# Fitting a minibinder around a target phenylalanine

A helical phenylalanine sat at the centre of this site on a putative transcriptional regulator from Paenibacillaceae, with tyrosines, threonines and basic residues around it. The binder was a helical miniprotein of 90 residues.

Target sequence: MIKSNLPVLMAERLLKVKHLSEETGISRTTLFSLYYGKGKGVQFDTLDKLCQYFGCTIGELLEYREDVS

Starting binder: SRKAIVAKAKKLAEKIFGDLIKFAKKEDKDFAKEVAKIKGAMKKATSIKEAMKVLDKFVDVADDSMKIMHDFVKKHPELFDLLSLVLNNQ

Predicted complex (target, then binder):
Amino acid sequence: MIKSNLPVLMAERLLKVKHLSEETGISRTTLFSLYYGKGKGVQFDTLDKLCQYFGCTIGELLEYREDVS
Amino acid sequence: SRKAIVAKAKKLAEKIFGDLIKFAKKEDKDFAKEVAKIKGAMKKATSIKEAMKVLDKFVDVADDSMKIMHDFVKKHPELFDLLSLVLNNQ
């Protein structure tokens, strides 16, 4: 499954969704859904903006975890 | 139609924010009051644009109550169906 690391990246910088939205131009509802690892998709432009903002790779923002048997 | 989408969003929001008020009431009365304002504002919305503005205000309010929201979204994942409905139809 795909897990969001956005909460960790935000906590490291003492950010709230409101502040990240204002700094990146990404909608509050998009960021809120990404925060909880929910929603049905994310645009490449959104991923690009977040990686630029945090100075991170996509793999640091989102993680695919295999289910453990 | 856009009118049907707004009506669906308002119906979902009435249920979800009602549940959130009940969920939060004992632990954070001020947050429950803010959600009640959000619920009332969504009831008055007549367009997708207005519904989105209400949801933006909801996120700002929820930002200050992340522990309650963490527990709530586990039990009520339909919140994200509401967010997707409005976001995808703007």
């Amino acid at each position: 499954m795909i897990k969001s690391n956005l909460p960790v990246l935000m906590a490291e910088r003492l950010l709230k969704v409101k502040h990240l939205s204002e700094e990146t131009g990404i909608s509050r509802t998009t960021l809120f859904s990404l925060y909880y690892g929910k929603g049905k998709g994310v645009q490449f432009d959104t991923l690009d903006k977040l990686c630029q903002y945090f100075g991170c790779t996509i793999g640091e923002l989102l993680e695919y975890r295999e289910d453990v048997s | 139609s856009r009118k049907a989408i707004v009506a669906k969003a308002k119906k979902l929001a009435e249920k979800i924010f009602g549940d959130l008020i009940k969920f939060a009431k004992k632990e954070d009365k001020d947050f429950a009051k803010e959600v009640a304002k959000i619920k009332g504002a969504m009831k008055k919305a007549t367009s997708i644009k207005e519904a989105m503005k209400v949801l933006d205000k909801f996120v700002d309010v929820a930002d200050d109550s992340m522990k309650i929201m963490h527990d709530f979204v586990k039990k009520h994942p339909e919140l994200f169906d509401l967010l997707s409905l409005v976001l995808n139809n703007q």

All structures and effects described here were predicted by a structural model, making them plausible but unverified.

Initially, the binder's Phe58, Val59, Ala62, Leu79 and Leu83 surrounded that phenylalanine, target Phe32. Each design was made from, and compared with, the best sequence so far, called the parent.

## Design 1: Met52Leu + Asp56Glu + Val73Tyr

In binder helix 3, Met52 grazed target Thr29 and Asp56 lay against target Arg28; in helix 4, Val73 touched target Tyr36. With these substitutions, predicted binding was greatly reduced. No reliable pose emerged, so contacts could not explain the loss.

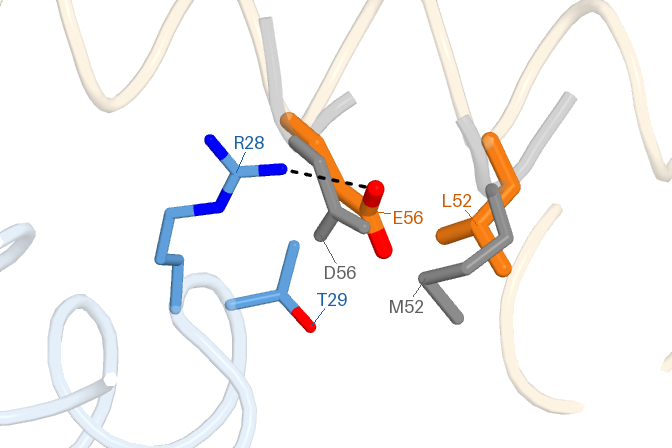
Asp56Glu and Met52Leu near target Arg28 and Thr29, with old side chains gray, new ones orange and target residues blue. Only one of the repeated predictions is pictured each time, with dashes for its possible hydrogen bonds; only those that persist from model to model count as bonds in the text.

## Design 2: Lys44Gly + Asp63Glu + Ser84Asp

Lys44 (helix 2) had no lasting target contact, Asp63 (helix 3) hydrogen-bonded to the target backbone at Val17 and Lys18, and Ser84 (helix 5) skimmed target Gly39. The modelled interaction got stronger, and this became the parent.

Glu63 kept those bonds, while Asp84 settled against target Gly39 and Lys40, bonding to the latter's backbone. Binder Met52, Leu55 and Asp56 also engaged target Thr29. An acid plausibly suited the lysine-bearing loop, although no substitution was isolated here.

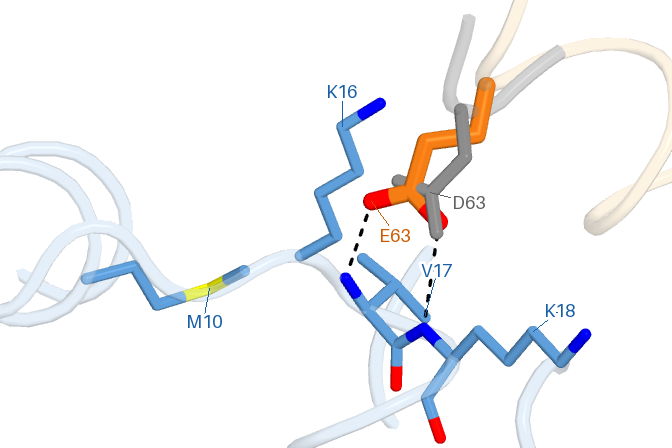
Asp63Glu beside target Lys16, Val17 and Lys18.

## Design 3: Asp56Glu + Asp60Ser + Asp84Asn

Asp56 hydrogen-bonded to target Thr29, Asp60 (helix 3) formed a salt bridge with target Arg28, and Asp84 held target Lys40. Replacing them was predicted to be very harmful. All three new residues made hydrogen bonds, but the salt bridge vanished. Removing two negative charges beside a basic surface probably contributed.

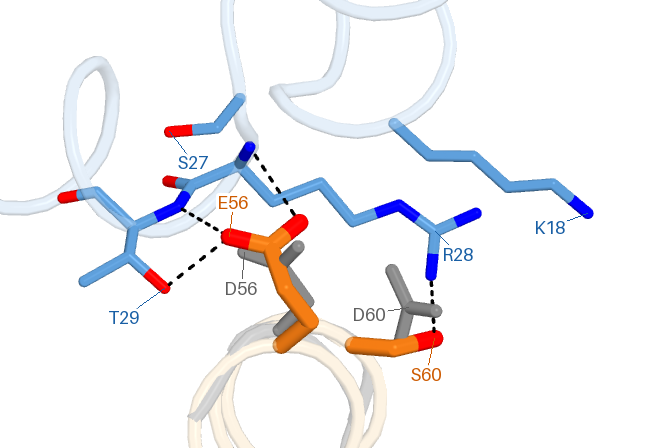
Asp56Glu and Asp60Ser near target Ser27, Arg28 and Thr29.

## Design 4: His70Asp

His70, in helix 4, only brushed target Tyr36. Aspartate improved predicted binding and was carried forward. It hydrogen-bonded to Tyr36, the likely source of the gain, since a carboxylate readily accepts a bond from a tyrosine hydroxyl.

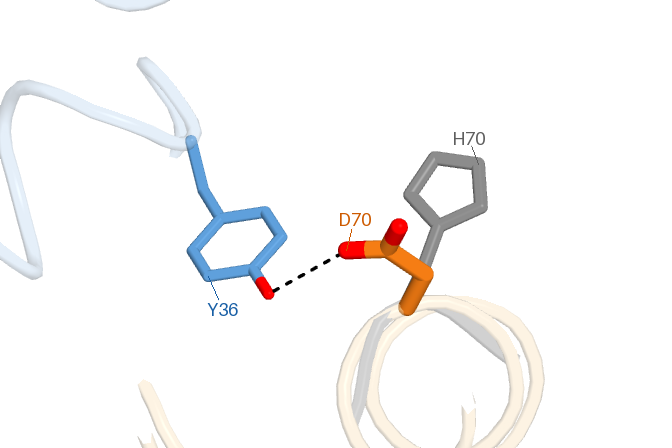
His70Asp beside target Tyr36.

## Design 5: Val59Gln + Glu63Gln + Leu83Trp

Val59 (helix 3) nestled among target Val17, Arg28 and Phe32, Glu63 bonded to the target backbone, and Leu83 (helix 5) touched target Thr29 and Phe32. The modelled interaction became far weaker, and the binder could not be placed reliably. Added polarity and bulk may have disrupted packing around Phe32.

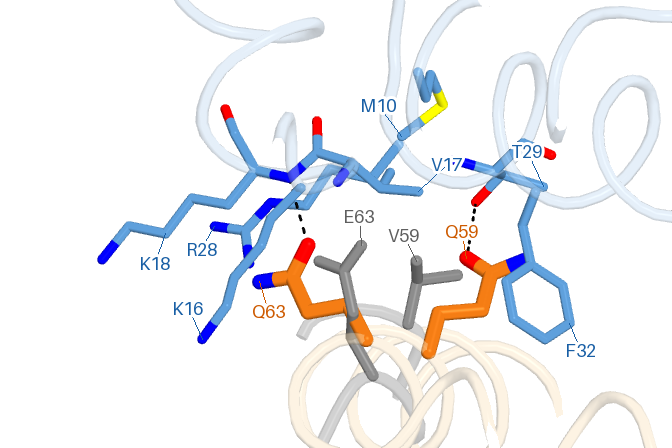
Glu63Gln and Val59Gln near target Val17, Lys18, Arg28 and Phe32.

## Design 6: Asp56Trp + Glu63Trp + Met69Trp

Asp56 and Glu63 both bonded to the target backbone, while Met69 (helix 4) scarcely reached target Phe32 and Tyr36. Three tryptophans sharply reduced predicted binding. The pose became uncertain, perhaps because large rings could neither fit nor replace the carboxylates' bonds.

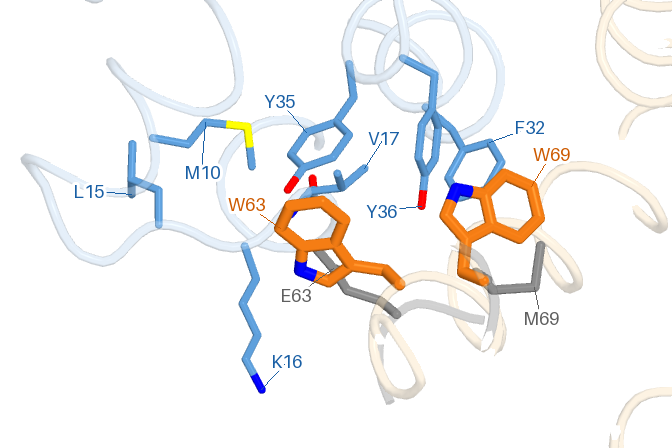
Glu63Trp and Met69Trp, laid onto the parent's pose, near target Lys16, Val17, Phe32 and Tyr36.

## Design 7: Leu83Met

Leu83 rested on target Thr29 and Phe32. With methionine, predicted binding was essentially unchanged, and the parent kept its leucine. Met83 touched the same residues, suggesting that a similarly sized hydrophobic side chain sufficed.

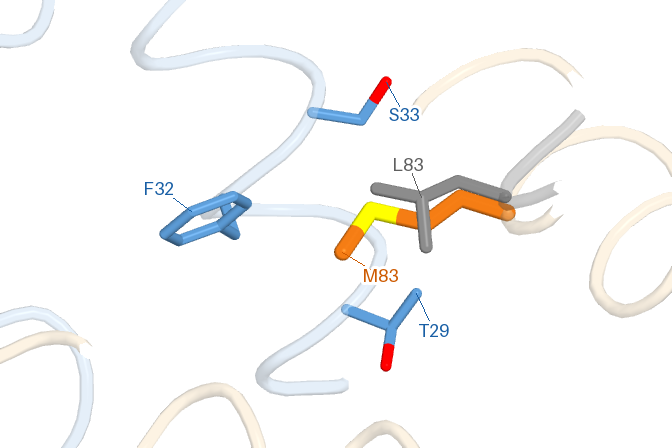
Leu83Met beside target Thr29, Phe32 and Ser33.

## Design 8: Asp84Ser

Asp84 touched target Lys40 and bonded to its backbone. Restoring the original serine weakened the modelled interaction. Ser84 hardly reached the loop, and some binder contacts with target Thr29 and Thr30 also disappeared. This isolated reversal supported a role for Asp84 in design 2, possibly in steadying the wider interface.

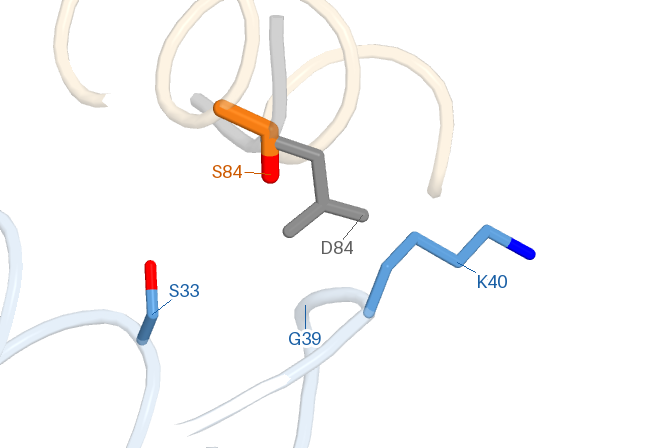
Asp84Ser near target Ser33, Gly39 and Lys40.

## Design 9: Met52Leu + Glu63Asp + Ser65His

Met52 lay on target Thr29, Glu63 bonded to the target backbone at Val17 and Lys18, and Ser65, in a loop, had no regular target partner. Predicted binding improved, and all three substitutions passed into the parent.

Leu52 and Asp63 kept their predecessors' contacts, and His65 gained none. Binder Leu83 picked up target Ser33, while binder Ala62 left target Phe32. These small shifts did not clearly explain the gain.

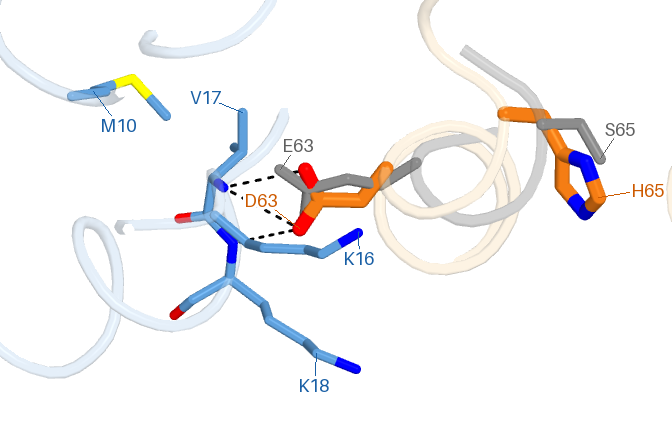
Glu63Asp and Ser65His with target Lys16, Val17 and Lys18.

## Design 10: Leu55Thr + Asp63Tyr + Asp64Trp

Along helix 3, Leu55 touched target Thr29, Asp63 held the target backbone, and Asp64 formed a salt bridge with target Lys16. The combination was predicted to be severely harmful. Thr55 added a hydrogen bond to Thr29, but the aromatic residues gave up the backbone bonds and the Lys16 bridge, probably a greater loss.

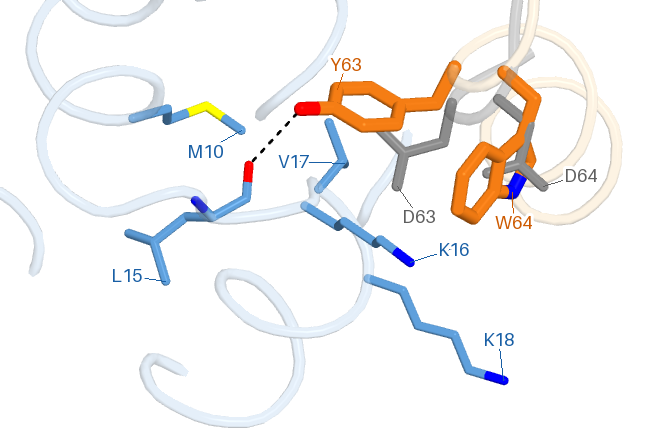
Asp63Tyr and Asp64Trp near target Lys16, Val17 and Lys18.

## Design 11: Leu52Met + Asp70Asn + Asp84Ser

Leu52, Asp70 and Asp84 contacted target Thr29, Tyr36 and Lys40, respectively. The modelled interaction got much weaker. Asn70 still bonded to Tyr36, but Ser84 lost the loop and contacts with Thr29 loosened. Given design 8, losing Asp84 likely explained part of the decline.

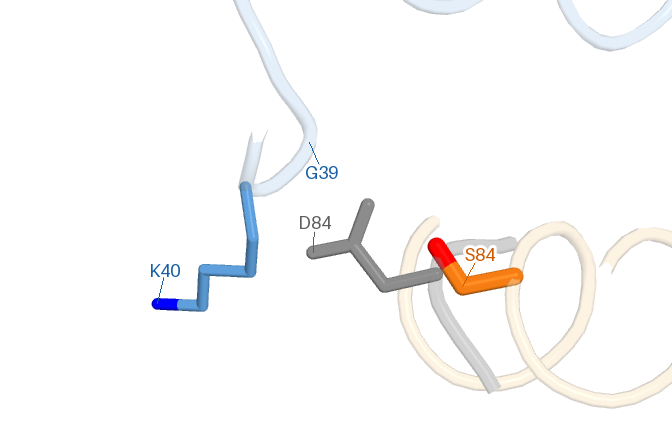
Asp84Ser with target Gly39 and Lys40.

## Design 12: Leu55Tyr + Asp60Pro + Leu79Lys

Leu55 met target Thr29, Asp60 paired with target Arg28, and Leu79 (helix 5) grazed target Phe32. Predicted binding fell steeply, leaving no dependable pose. Proline could not form the salt bridge and may have distorted helix 3, though the other substitutions could also have mattered.

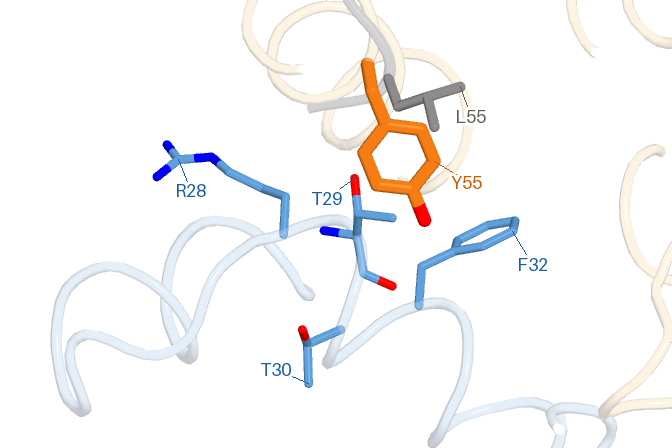
Leu55Tyr, laid onto the parent's pose, near target Arg28, Thr29, Thr30 and Phe32.

## Design 13: Asp64Tyr

Asp64 made a salt bridge with target Lys16. Tyrosine was predicted to be harmful. Its ring lay against the lysine but offered no opposite charge, suggesting that charge pairing mattered more here than packing.

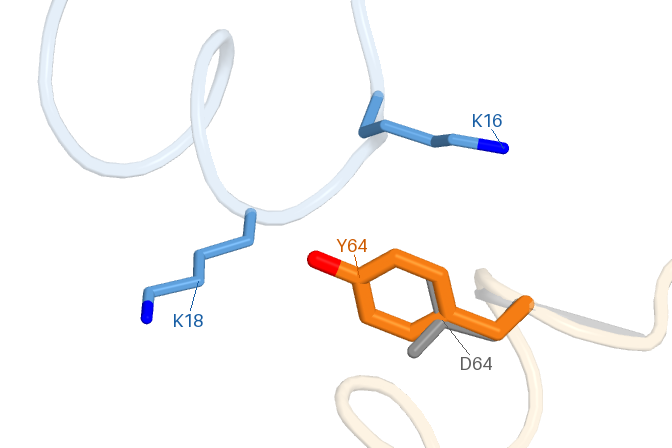
Asp64Tyr beside target Lys16 and Lys18.

## Design 14: Met66Pro + Val73Ile + Phe80Leu

Met66 (helix 4) spanned target Phe32, Tyr35 and Tyr36; Val73 and Phe80 (helix 5) also touched Tyr36. A large reduction in predicted binding followed. Ile73 reached Phe32, but Pro66 lost contact and Leu80 no longer met target Ser33. Poorer coverage of the aromatic patch, or helix strain from proline, may have been responsible.

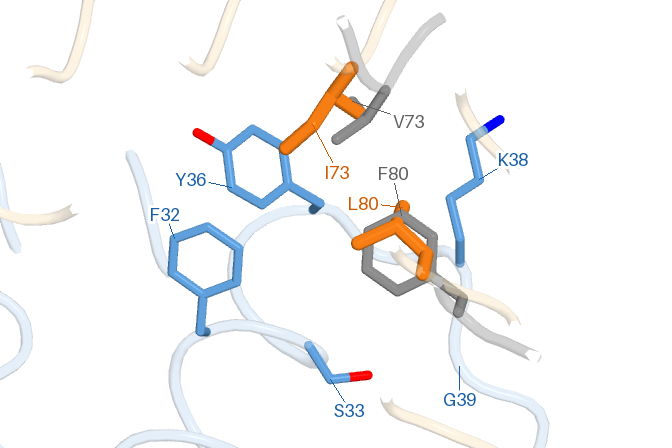
Phe80Leu and Val73Ile near target Phe32, Ser33, Tyr36 and Lys38.

## Design 15: Asp70Tyr + Val73Trp + Leu87Gln

Asp70 and Val73 contacted target Tyr36, while Leu87 (helix 5) covered target Thr29 and Thr30. The modelled interaction weakened. Gln87 bonded to both threonines and both new rings lay on Tyr36, but position 70 lost its hydrogen bond, and binder Leu52 and Leu55 left Thr29. The new contacts apparently did not compensate.

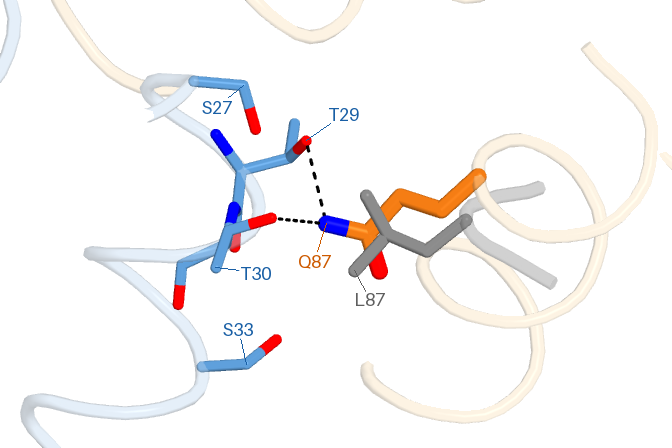
Leu87Gln beside target Thr29 and Thr30.

## Design 16: Phe23Gln + Val59Ala + Leu87Ala

Binder Phe23 (helix 1) made no persistent target contact, Val59 touched target Val17, Arg28 and Phe32, and Leu87 covered the two threonines. Predicted binding was greatly reduced. Ala59 lost Val17, and Ala87 hardly reached the threonines. The shorter side chains probably left gaps, while Gln23 might have affected the binder's fold.

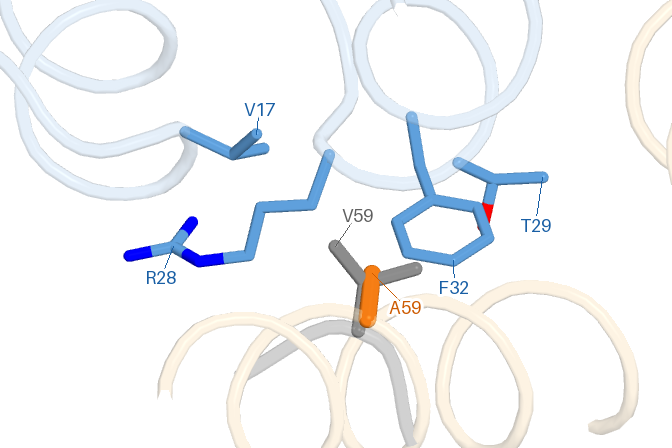
Val59Ala among target Val17, Arg28, Thr29 and Phe32.

## Design 17: Asp60Glu + Met66Phe + Val73Met

Asp60 paired with target Arg28, while Met66 and Val73 lay on the target's aromatic patch. Together, the substitutions were predicted to be very harmful. Glu60 kept the salt bridge, Phe66 exchanged target Tyr36 for Val17, and Met73 added target Phe32. Helix 5 lost some packing, perhaps through crowding, but the contacts did not explain so large a drop.

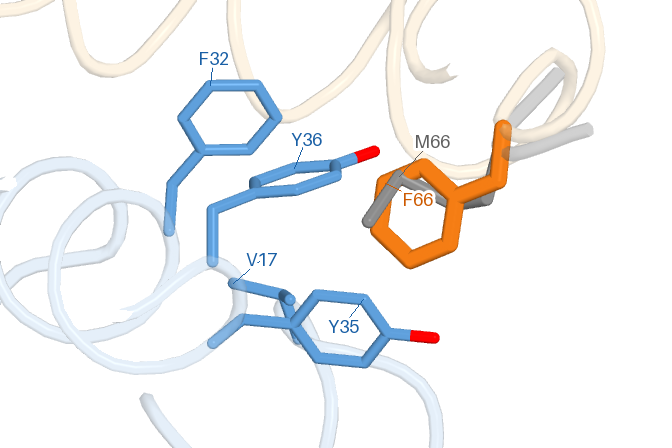
Met66Phe among target Val17, Phe32, Tyr35 and Tyr36.

## Design 18: Leu52Glu + Asp64Asn + Met69Gln

Leu52 touched target Thr29, Asp64 paired with target Lys16, and Met69 skimmed the aromatic patch. The result was a weaker modelled interaction. Gln69 met target Phe32, Glu52 traded its packing for a bond to target Ser27, and Asn64 made only a hydrogen bond to Lys16. As in design 13, the missing salt bridge plausibly contributed.

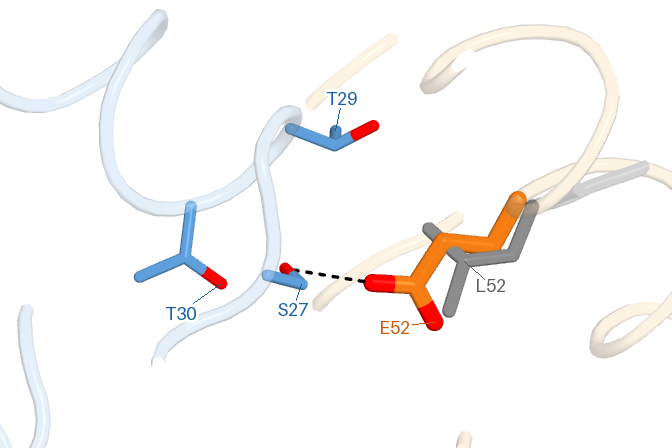
Leu52Glu near target Ser27, Thr29 and Thr30.

## The final binder and what the predictions favored

Design 9 was the best overall, with predicted binding greatly improved over the start. It carried Lys44Gly + Met52Leu + Ser65His + His70Asp + Ser84Asp, position 63 having returned to aspartate.

Final binder: SRKAIVAKAKKLAEKIFGDLIKFAKKEDKDFAKEVAKIKGAMKGATSIKEALKVLDKFVDVADDHMKIMDDFVKKHPELFDLLDLVLNNQ

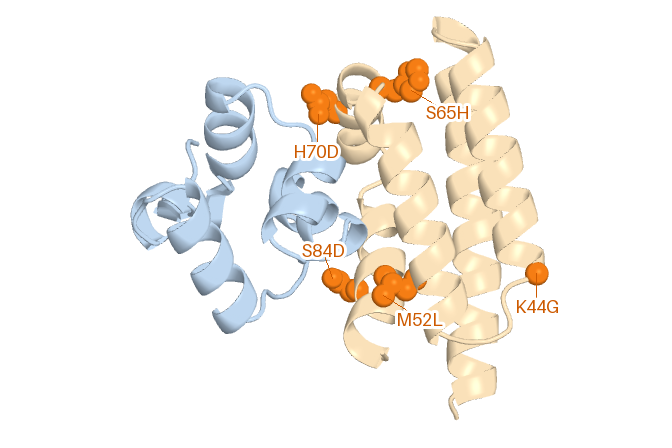
The final complex, with the target pale blue, the binder pale orange and side chains differing from the start as orange spheres.

The predictions favored a closely fitted hydrophobic centre. Binder Phe58, Val59, Met66 and Leu83 surrounded target Phe32, with methionine harmless at 83. Binder Val73 and Phe80 covered target Tyr36, and binder Leu52, Leu55 and Leu87 covered target Thr29.

Around that centre, they favored acidic side chains with specific partners. Single substitutions supported binder Asp64 against target Lys16, Asp70 against target Tyr36, and Asp84 against target Lys40. Less direct evidence supported binder Asp56 at target Thr29, Asp60 at target Arg28, and either acid at 63 for the target backbone at Val17 and Lys18.

The changes to avoid were removing those charges, putting proline in interface helices, and making the central side chains much larger, smaller or more polar, although the proline and packing lessons came only from combined substitutions. Extra contacts did not guarantee better predicted binding when established ones were lost.